Minibinder mutations against a bacterial polyketide cyclase/dehydrase

The target is a bacterial polyketide cyclase/dehydrase.

Target sequence: MTDVREPDAPASGAAKAGTQDFLASATVTVGANMHDIWAVWVDVNAWKSWDTGIESTKLHGNFKAGNTFTLTPAGGQPMEVTITSATQGEEFSDETVLPFGTIRTSHRMEPLGALVRLTHEVRAEIAEDAVEMFGVKIWPHLQSGLSTALNELAEIVAN

Starting binder sequence: MIKQENEFEFPTLENALEEVKEVEEFKKTSGKDFEKFEIELGEPQISKNGYEYYILKFTFIIK

Here is the predicted structure of the unmutated complex.
Amino acid sequence: MTDVREPDAPASGAAKAGTQDFLASATVTVGANMHDIWAVWVDVNAWKSWDTGIESTKLHGNFKAGNTFTLTPAGGQPMEVTITSATQGEEFSDETVLPFGTIRTSHRMEPLGALVRLTHEVRAEIAEDAVEMFGVKIWPHLQSGLSTALNELAEIVAN
Amino acid sequence: MIKQENEFEFPTLENALEEVKEVEEFKKTSGKDFEKFEIELGEPQISKNGYEYYILKFTFIIK
Repeated sequence: MTDVREPDAPASGAAKAGTQDFLASATVTVGANMHDIWAVWVDVNAWKSWDTGIESTKLHGNFKAGNTFTLTPAGGQPMEVTITSATQGEEFSDETVLPFGTIRTSHRMEPLGALVRLTHEVRAEIAEDAVEMFGVKIWPHLQSGLSTALNELAEIVAN
Repeated sequence: MIKQENEFEFPTLENALEEVKEVEEFKKTSGKDFEKFEIELGEPQISKNGYEYYILKFTFIIK
């Protein structure tokens, strides 16, 4: 008679089947000059001066698709972020690759009559076995950080 | 006047309800003069890949 009981199956062995997406977006409508907003976006090294979630940033090269910047979140570790799209006066997007998934951020502005509508969006694609950890430990900070930073940006560019 | 609209997704109702608490705390403690502040937690959604998720929306206006 077998007297060996296998332990509860650990999370090991087979490749995980997929990923789960986490999406957060924030949109602000404010009286502002779109050229001023673009100037703030491309001045990556100065982001800590208005974004309270950032300890430091360092742009490597010009602000264009394919180049990177190093971002150190307040209280966190430095990360390398790749600019994936940059359209002057309209939008830029970036991507951060992590061991447990990929975080993609987009930033866009559009005129809305005499106002500007700014949209900031984060899409995290997270390995299925990291979803619980990410959703509890990381995602709330990314969501609140996205919302707070957008409000902070709106305040400094408001006419 | 700044109008801000936020839309956050969550994998579980528990995570979404915890964020509702955080948003209500932000409303109380931010020091901002809100003209409007609305919070809505939607009914569960099903993704293209079959997993359930929840959408929290909150909108505010700062004078």

All structures and binding outcomes described here come from computation, and none has been measured.

Step 1. With the binder mutations Phe8 to His and Phe10 to Tyr, the predicted interaction is essentially undisturbed. Both sit in the binder's first strand, and both rings still meet target Gln143. His8 gives up target Ala24 but hydrogen-bonds to Ser147, which binder Gln4 releases, so gains and losses may cancel. The starting design remains the running best.

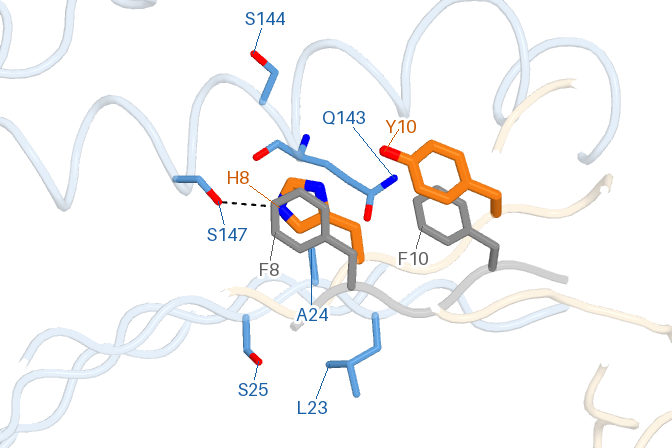
Phe8 to His and Phe10 to Tyr near target Ala24, Gln143 and Ser147, with old side chains gray, new ones orange and target residues blue. These views use one predicted model apiece and draw its polar contacts as dashes; the text goes by what most predictions agree on, which may be fewer bonds.

Step 2. Following Glu9 to Ile and Tyr51 to Gln, the binder is expected to bind less tightly. Ile9 still touches target Leu23 but loses the hydrogen bonds to Leu23, Trp139 and Gln143. In the fourth strand, Gln51 only grazes target Gln20, against which the tyrosine rested. Either loss could be responsible, and neither mutation is kept.

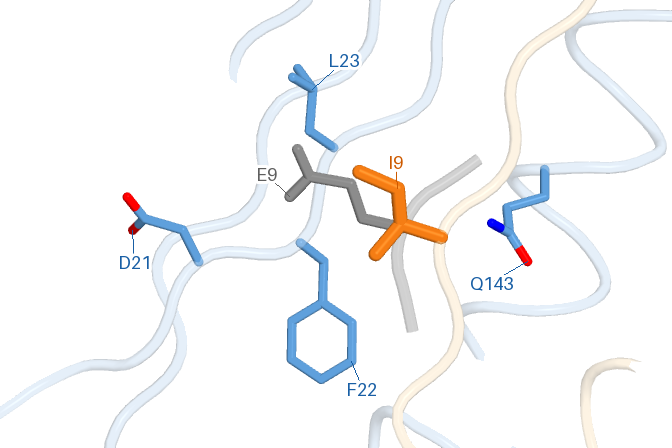
Glu9 to Ile beside target Phe22, Leu23 and Gln143.

Step 3. For Lys3 to His with Lys32 to Tyr, predicted affinity goes down. His3 preserves the backbone pairing with target Thr29. In a binder loop, Tyr32 hydrogen-bonds to target Asn151 and Glu155 but cannot form lysine's salt bridge to Glu155. That missing charge is a plausible cause, and the pair is dropped.

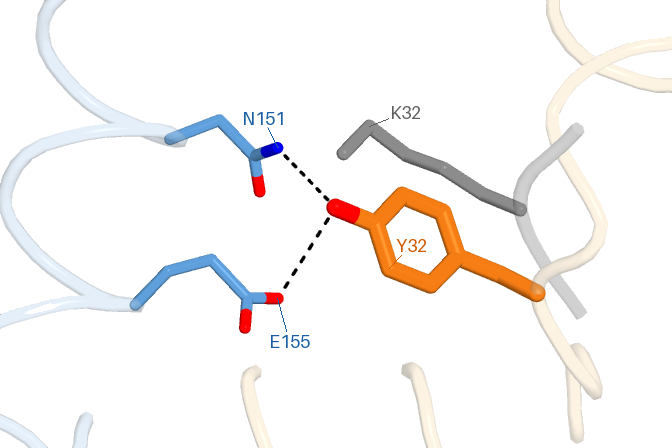
Lys32 to Tyr beside target Asn151 and Glu155.

Step 4. In this binder, Glu5 to Asp and Glu19 to Asp sharply reduce predicted binding. Asp5 still pairs with target Thr27, and Asp19, in the binder's helix, gains a hydrogen bond to target Gln143, while binder Glu9 loses one to Leu23. These small shifts hardly explain the drop, though aspartate generally suits strands and helices less well than glutamate. Both are discarded.

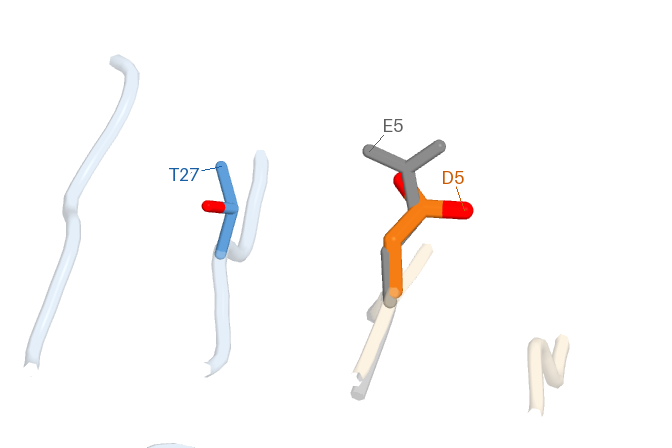
Glu5 to Asp beside target Thr27.

Step 5. The model says Asn49 to Asp and Tyr51 to Asn weaken the interface. Asp49 loses a faint loop contact with target Thr19, and Asn51 loses the tyrosine's hold on target Gln20 and the Asp21 backbone. A short polar side chain probably cannot replace the ring's reach and surface. The running best is unchanged.

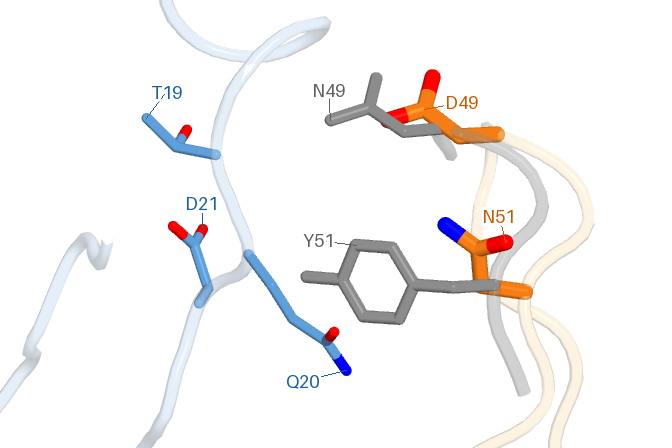
Asn49 to Asp and Tyr51 to Asn near target Thr19, Gln20 and Asp21.

Step 6. Against the running best, Ile2 to Leu with Tyr51 to Leu likely loses on predicted binding. Leu2 retains target Ala154 and trades Glu155 for Val28. Leu51 reaches target Gln20 but cannot hydrogen-bond to Asp21. Three replacements of Tyr51 have now accompanied a decline, which suggests the tyrosine matters, although none was tested alone. Neither leucine is kept.

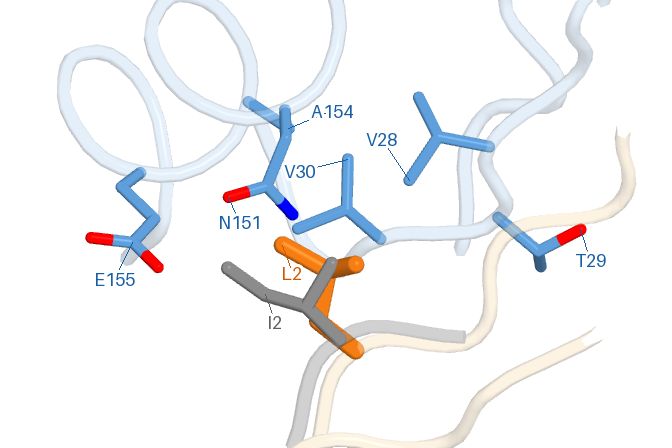
Ile2 to Leu near target Val28, Ala154 and Glu155.

Step 7. With Glu5 to Leu and Phe60 to Gln, the predicted interaction is severely undermined. The binder cannot be placed reliably, so its new contacts are unknown. Glu5 had paired with target Thr27, while Phe60, in the fourth strand, only brushed target Asn151. Losing that ring might disturb the binder's own core. Both mutations are rejected.

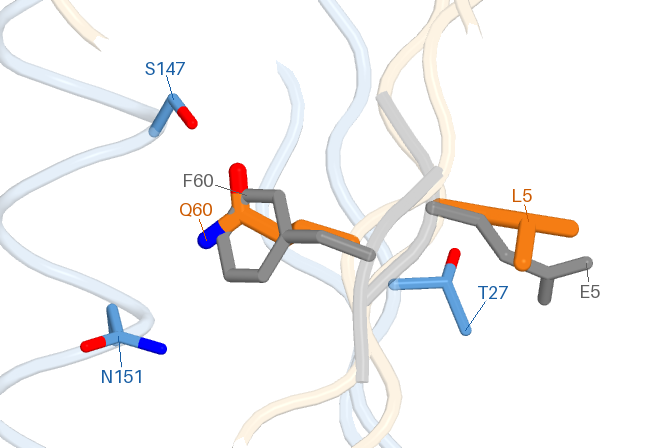
Glu5 to Leu and Phe60 to Gln, shown with target Thr27, Ser147 and Asn151.

Step 8. Following Glu9 to Met and Lys27 to Glu, the binder is predicted to bind more tightly. Met9 gives up its Leu23 contacts but lies against target Phe22 and, unlike Ile9, keeps the backbone hydrogen bonds to Trp139 and Gln143. A flexible, nonpolar chain plausibly suits that aromatic neighbor. Helix position 27 makes no lasting target contact, though its charge reversal could contribute. This design becomes the running best.

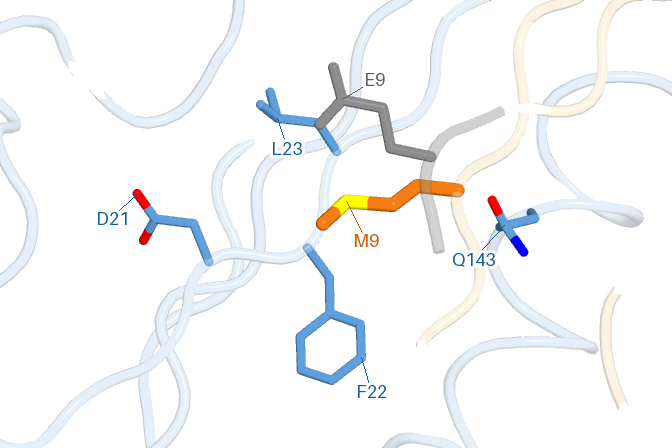
Glu9 to Met beside target Phe22, Leu23 and Gln143.

Step 9. For Glu5 to Thr with Glu19 to Lys, predicted affinity goes up. Thr5 keeps the pairing with target Thr27, and its branched side chain generally favors a strand. Where the glutamate had no settled contact, Lys19 reaches along target Pro140 and Gln143 and hydrogen-bonds to Ser144 and the Pro140 backbone. Binder Met9 also pairs with target Leu23. Either mutation may help, and both are carried forward.

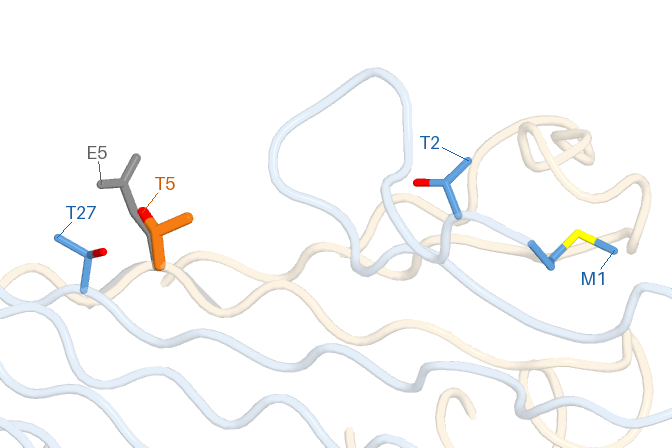
Glu5 to Thr near target Met1, Thr2 and Thr27.

Step 10. In this binder, Lys19 to Pro and Tyr53 to Leu greatly reduce modelled binding. Pro19 loses the lysine's hydrogen bonds and merely skims target Gln143, and proline may also distort the helix. Leu53, in the fourth strand, loses a marginal contact with target Pro7, while binder Met9 leaves Phe22. The pair is dropped.

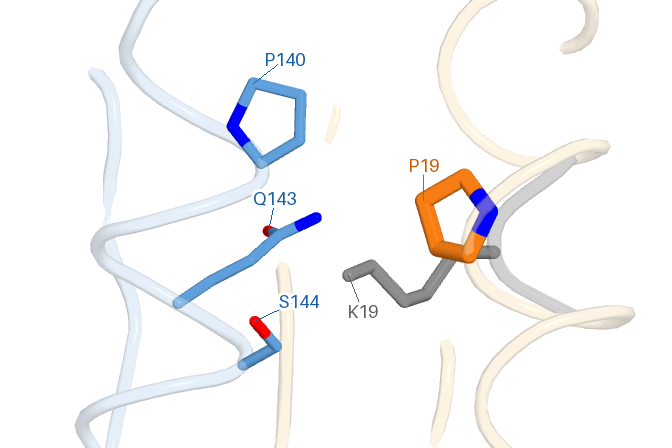
Lys19 to Pro near target Pro140, Gln143 and Ser144.

Step 11. The model says Glu7 to Lys and Phe8 to Arg greatly weaken the interface. No dependable bound arrangement emerges. Glu7 had paired with target Ser25, and Phe8 had nestled between target Ala24 and Gln143, where a long, charged arginine may be hard to accommodate. This step cannot separate the two, and neither is kept.

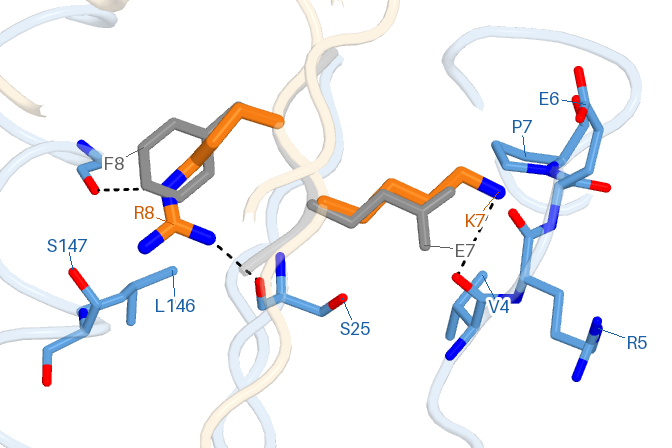
Glu7 to Lys and Phe8 to Arg, shown with target Ser25, Gln143, Leu146 and Ser147.

Step 12. Against the running best, Ile2 to Arg with Phe10 to Leu likely loses heavily on predicted binding. Arg2 gains target Val28 and a salt bridge to Glu155 but abandons Ala154. Leu10 scarcely reaches target Gln143, and binder Gln4 loosens its hold on Ser147 and Asn151. The new charge pair apparently cannot repay the lost packing. Both are discarded.

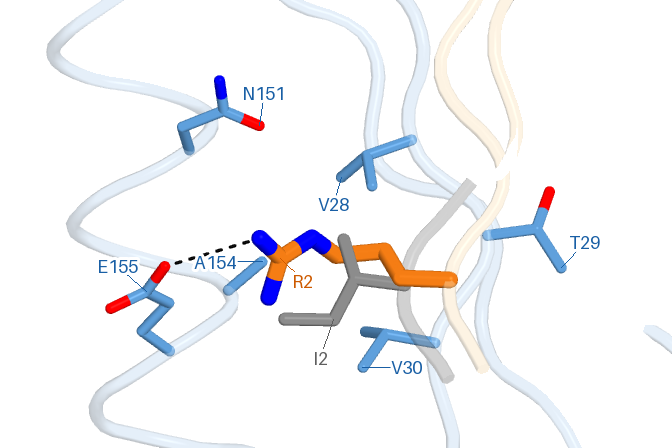
Ile2 to Arg near target Val28, Ala154 and Glu155.

Step 13. With Glu7 to Asp and Phe10 to Tyr, the predicted interaction is strongly undermined. Asp7 still pairs with target Ser25, while Tyr10 shifts from target Gln143 to Pro140, which binder Lys19 releases. Tyr10 was tolerated in step 1, before Lys19 arrived, so the two may compete. Aspartate's poor fit to strands is another possible cause. The running best stands.

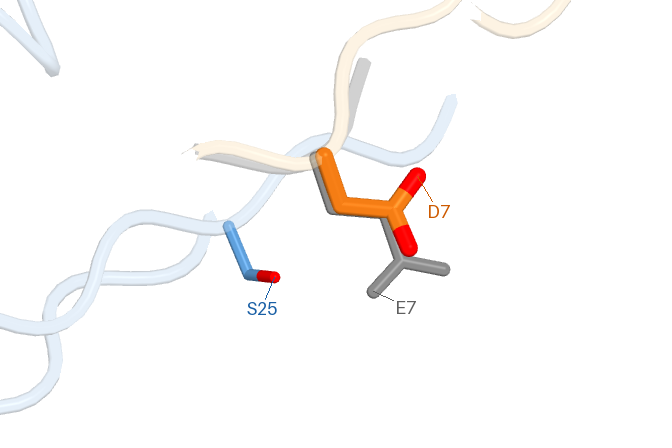
Glu7 to Asp beside target Ser25.

Step 14. Following Met1 to Glu and Gln4 to Glu, the binder is expected to bind far less tightly. Its position on the target becomes uncertain. Met1 was peripheral, but Gln4 touched target Val28 and hydrogen-bonded to Ser147 and Asn151. Glutamate cannot donate a hydrogen bond to the Ser147 backbone as the amide does, making position 4 the likelier cause. Neither mutation is kept.

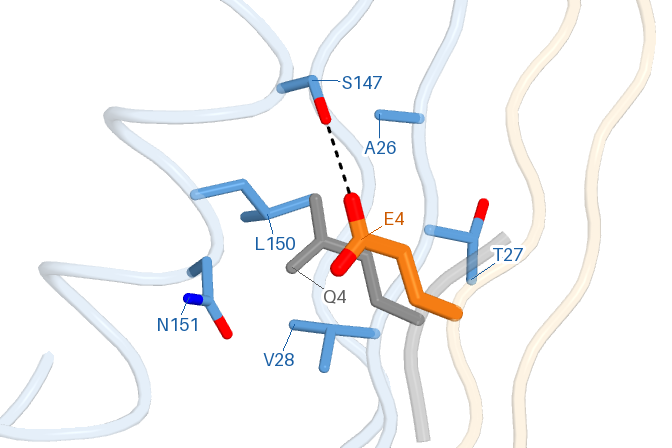
Gln4 to Glu, shown with target Val28, Ser147 and Asn151.

Step 15. For Glu7 to Lys with Ser47 to Asp, predicted affinity stays about level. Lys7 keeps the backbone pairing with target Ser25, and third-strand position 47 has no stable target contact before or after. Binder Lys32 adds a salt bridge to target Glu152 without evident benefit. This tolerance of Lys7 points toward Arg8 as the trouble in step 11. The running best is retained.

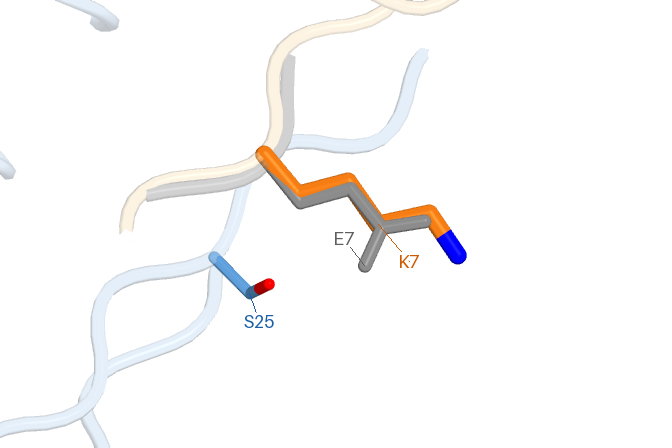
Glu7 to Lys beside target Ser25.

Step 16. In this binder, Lys3 to Arg and Phe58 to Trp boost predicted binding. Arg3 pairs with target Thr29 as before. In the fourth strand, Trp58 settles against target Ser147, which the smaller ring hardly reached. Binder Ile2, Phe8 and Pro11 gain target Val30, Leu146 and Gly135 respectively, although Lys19 leaves Pro140. Fuller packing may explain the gain, and both mutations enter the running best.

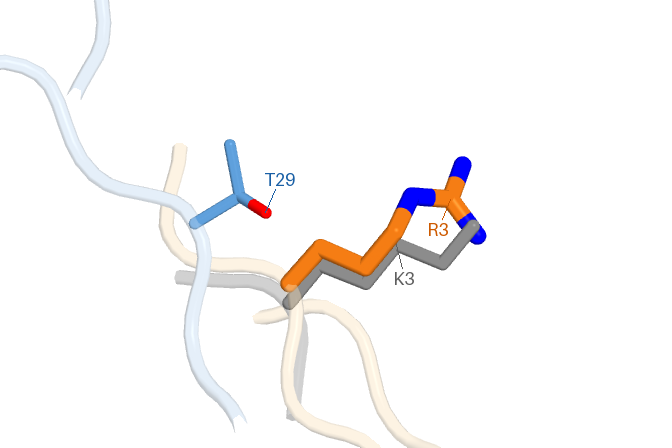
Lys3 to Arg beside target Thr29.

Step 17. The model says Arg3 to Glu and Glu35 to Lys leave the interface about as strong. Glu3 keeps the backbone pairing with target Thr29, and second-strand position 35 stays clear of the target. Charge at position 3 thus seems to matter little, unless the two reversals compensate. Neither is adopted.

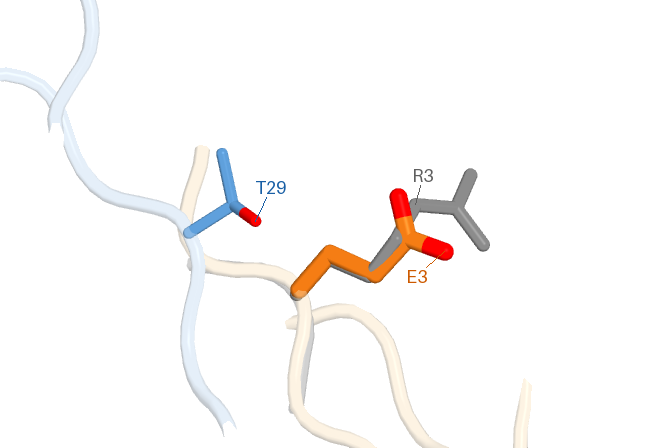
Arg3 to Glu beside target Thr29.

Step 18. Against the running best, Phe26 to Thr with Phe60 to Leu likely loses by a wide margin on predicted binding. Helix position 26 loses a light touch on target Thr148, and Leu60 no longer reaches target Asn151. Binder Ile2 also comes away from target Val30, Ala154 and Glu155, suggesting that the rings brace that end of the first strand. The pair is rejected.

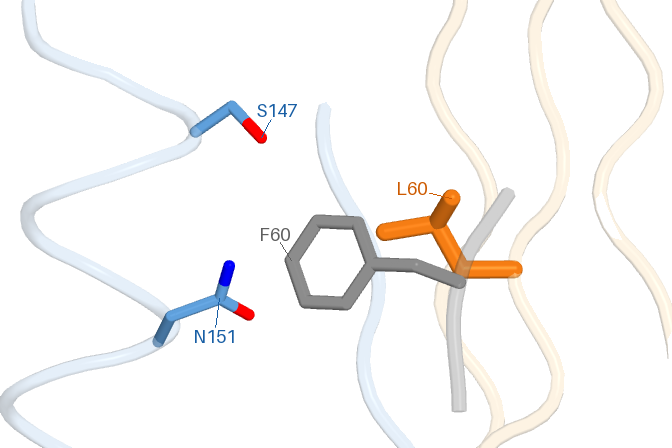
Phe60 to Leu near target Ser147 and Asn151.

Step 19. With Arg3 to Lys and Glu7 to Gln, the predicted interaction is undermined. Backbone pairing with target Thr29 and Ser25 persists. Binder Lys32 stops leaning on target Asn151, but it also did so in step 17 without penalty, so the contacts leave this decline unexplained. Neither mutation is kept.

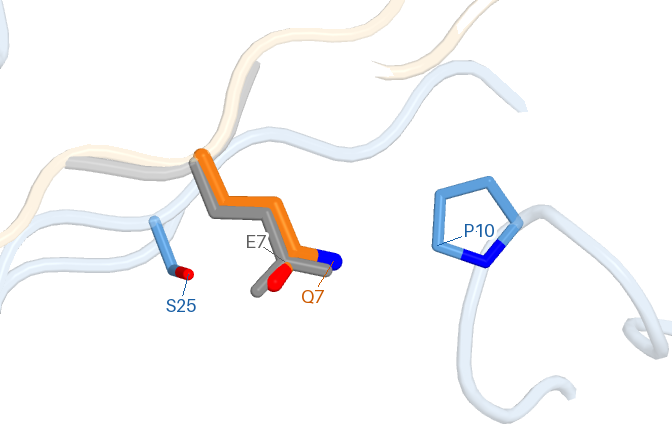
Glu7 to Gln near target Pro10 and Ser25.

The best design overall comes from step 16 and is predicted to bind far better than the start. It carries Lys3 to Arg, Glu5 to Thr, Glu9 to Met, Glu19 to Lys, Lys27 to Glu and Phe58 to Trp.

Final binder sequence: MIRQTNEFMFPTLENALEKVKEVEEFEKTSGKDFEKFEIELGEPQISKNGYEYYILKWTFIIK

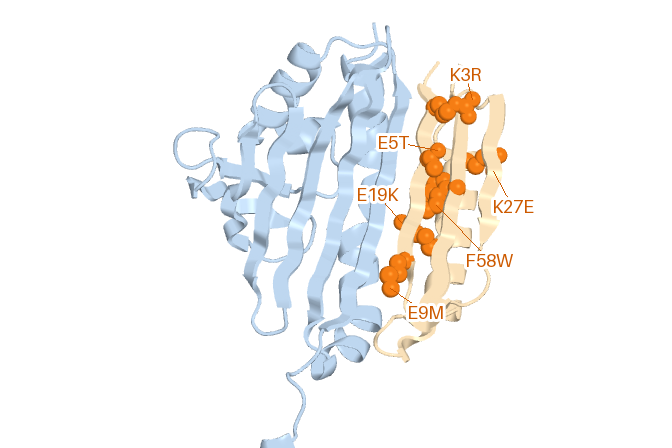
The final complex, with the target pale blue, the binder pale orange and side chains that differ from the start as orange spheres.

The predictions favor a binder that extends the target's sheet, with positions 3, 5, 7 and 9 pairing through their backbones with target Thr29, Thr27, Ser25 and Leu23. Positions 3 and 7 can accept either charge, while the best design has threonine at 5 and methionine at 9, beside target Phe22.

Against the target's helical face, they favor a nonpolar Ile2 near Ala154, a hydrogen-bond donor such as Gln4 at Ser147 and Asn151, and rings at 8 and 10 beside Gln143. Long lysines suit position 19, near target Gln143 and Ser144, and position 32, near the acidic Glu152 and Glu155. Large aromatic side chains complete the interface, with Tyr51 at target Gln20, Trp58 at Ser147 and Phe60 at Asn151.

The predictions disfavor aspartate at 5 or 7, proline at 19, charge at 2, 4 or 8, and loss of the rings at 10, 26, 51 or 60. Because every mutation came with a partner, each of these preferences remains an inference.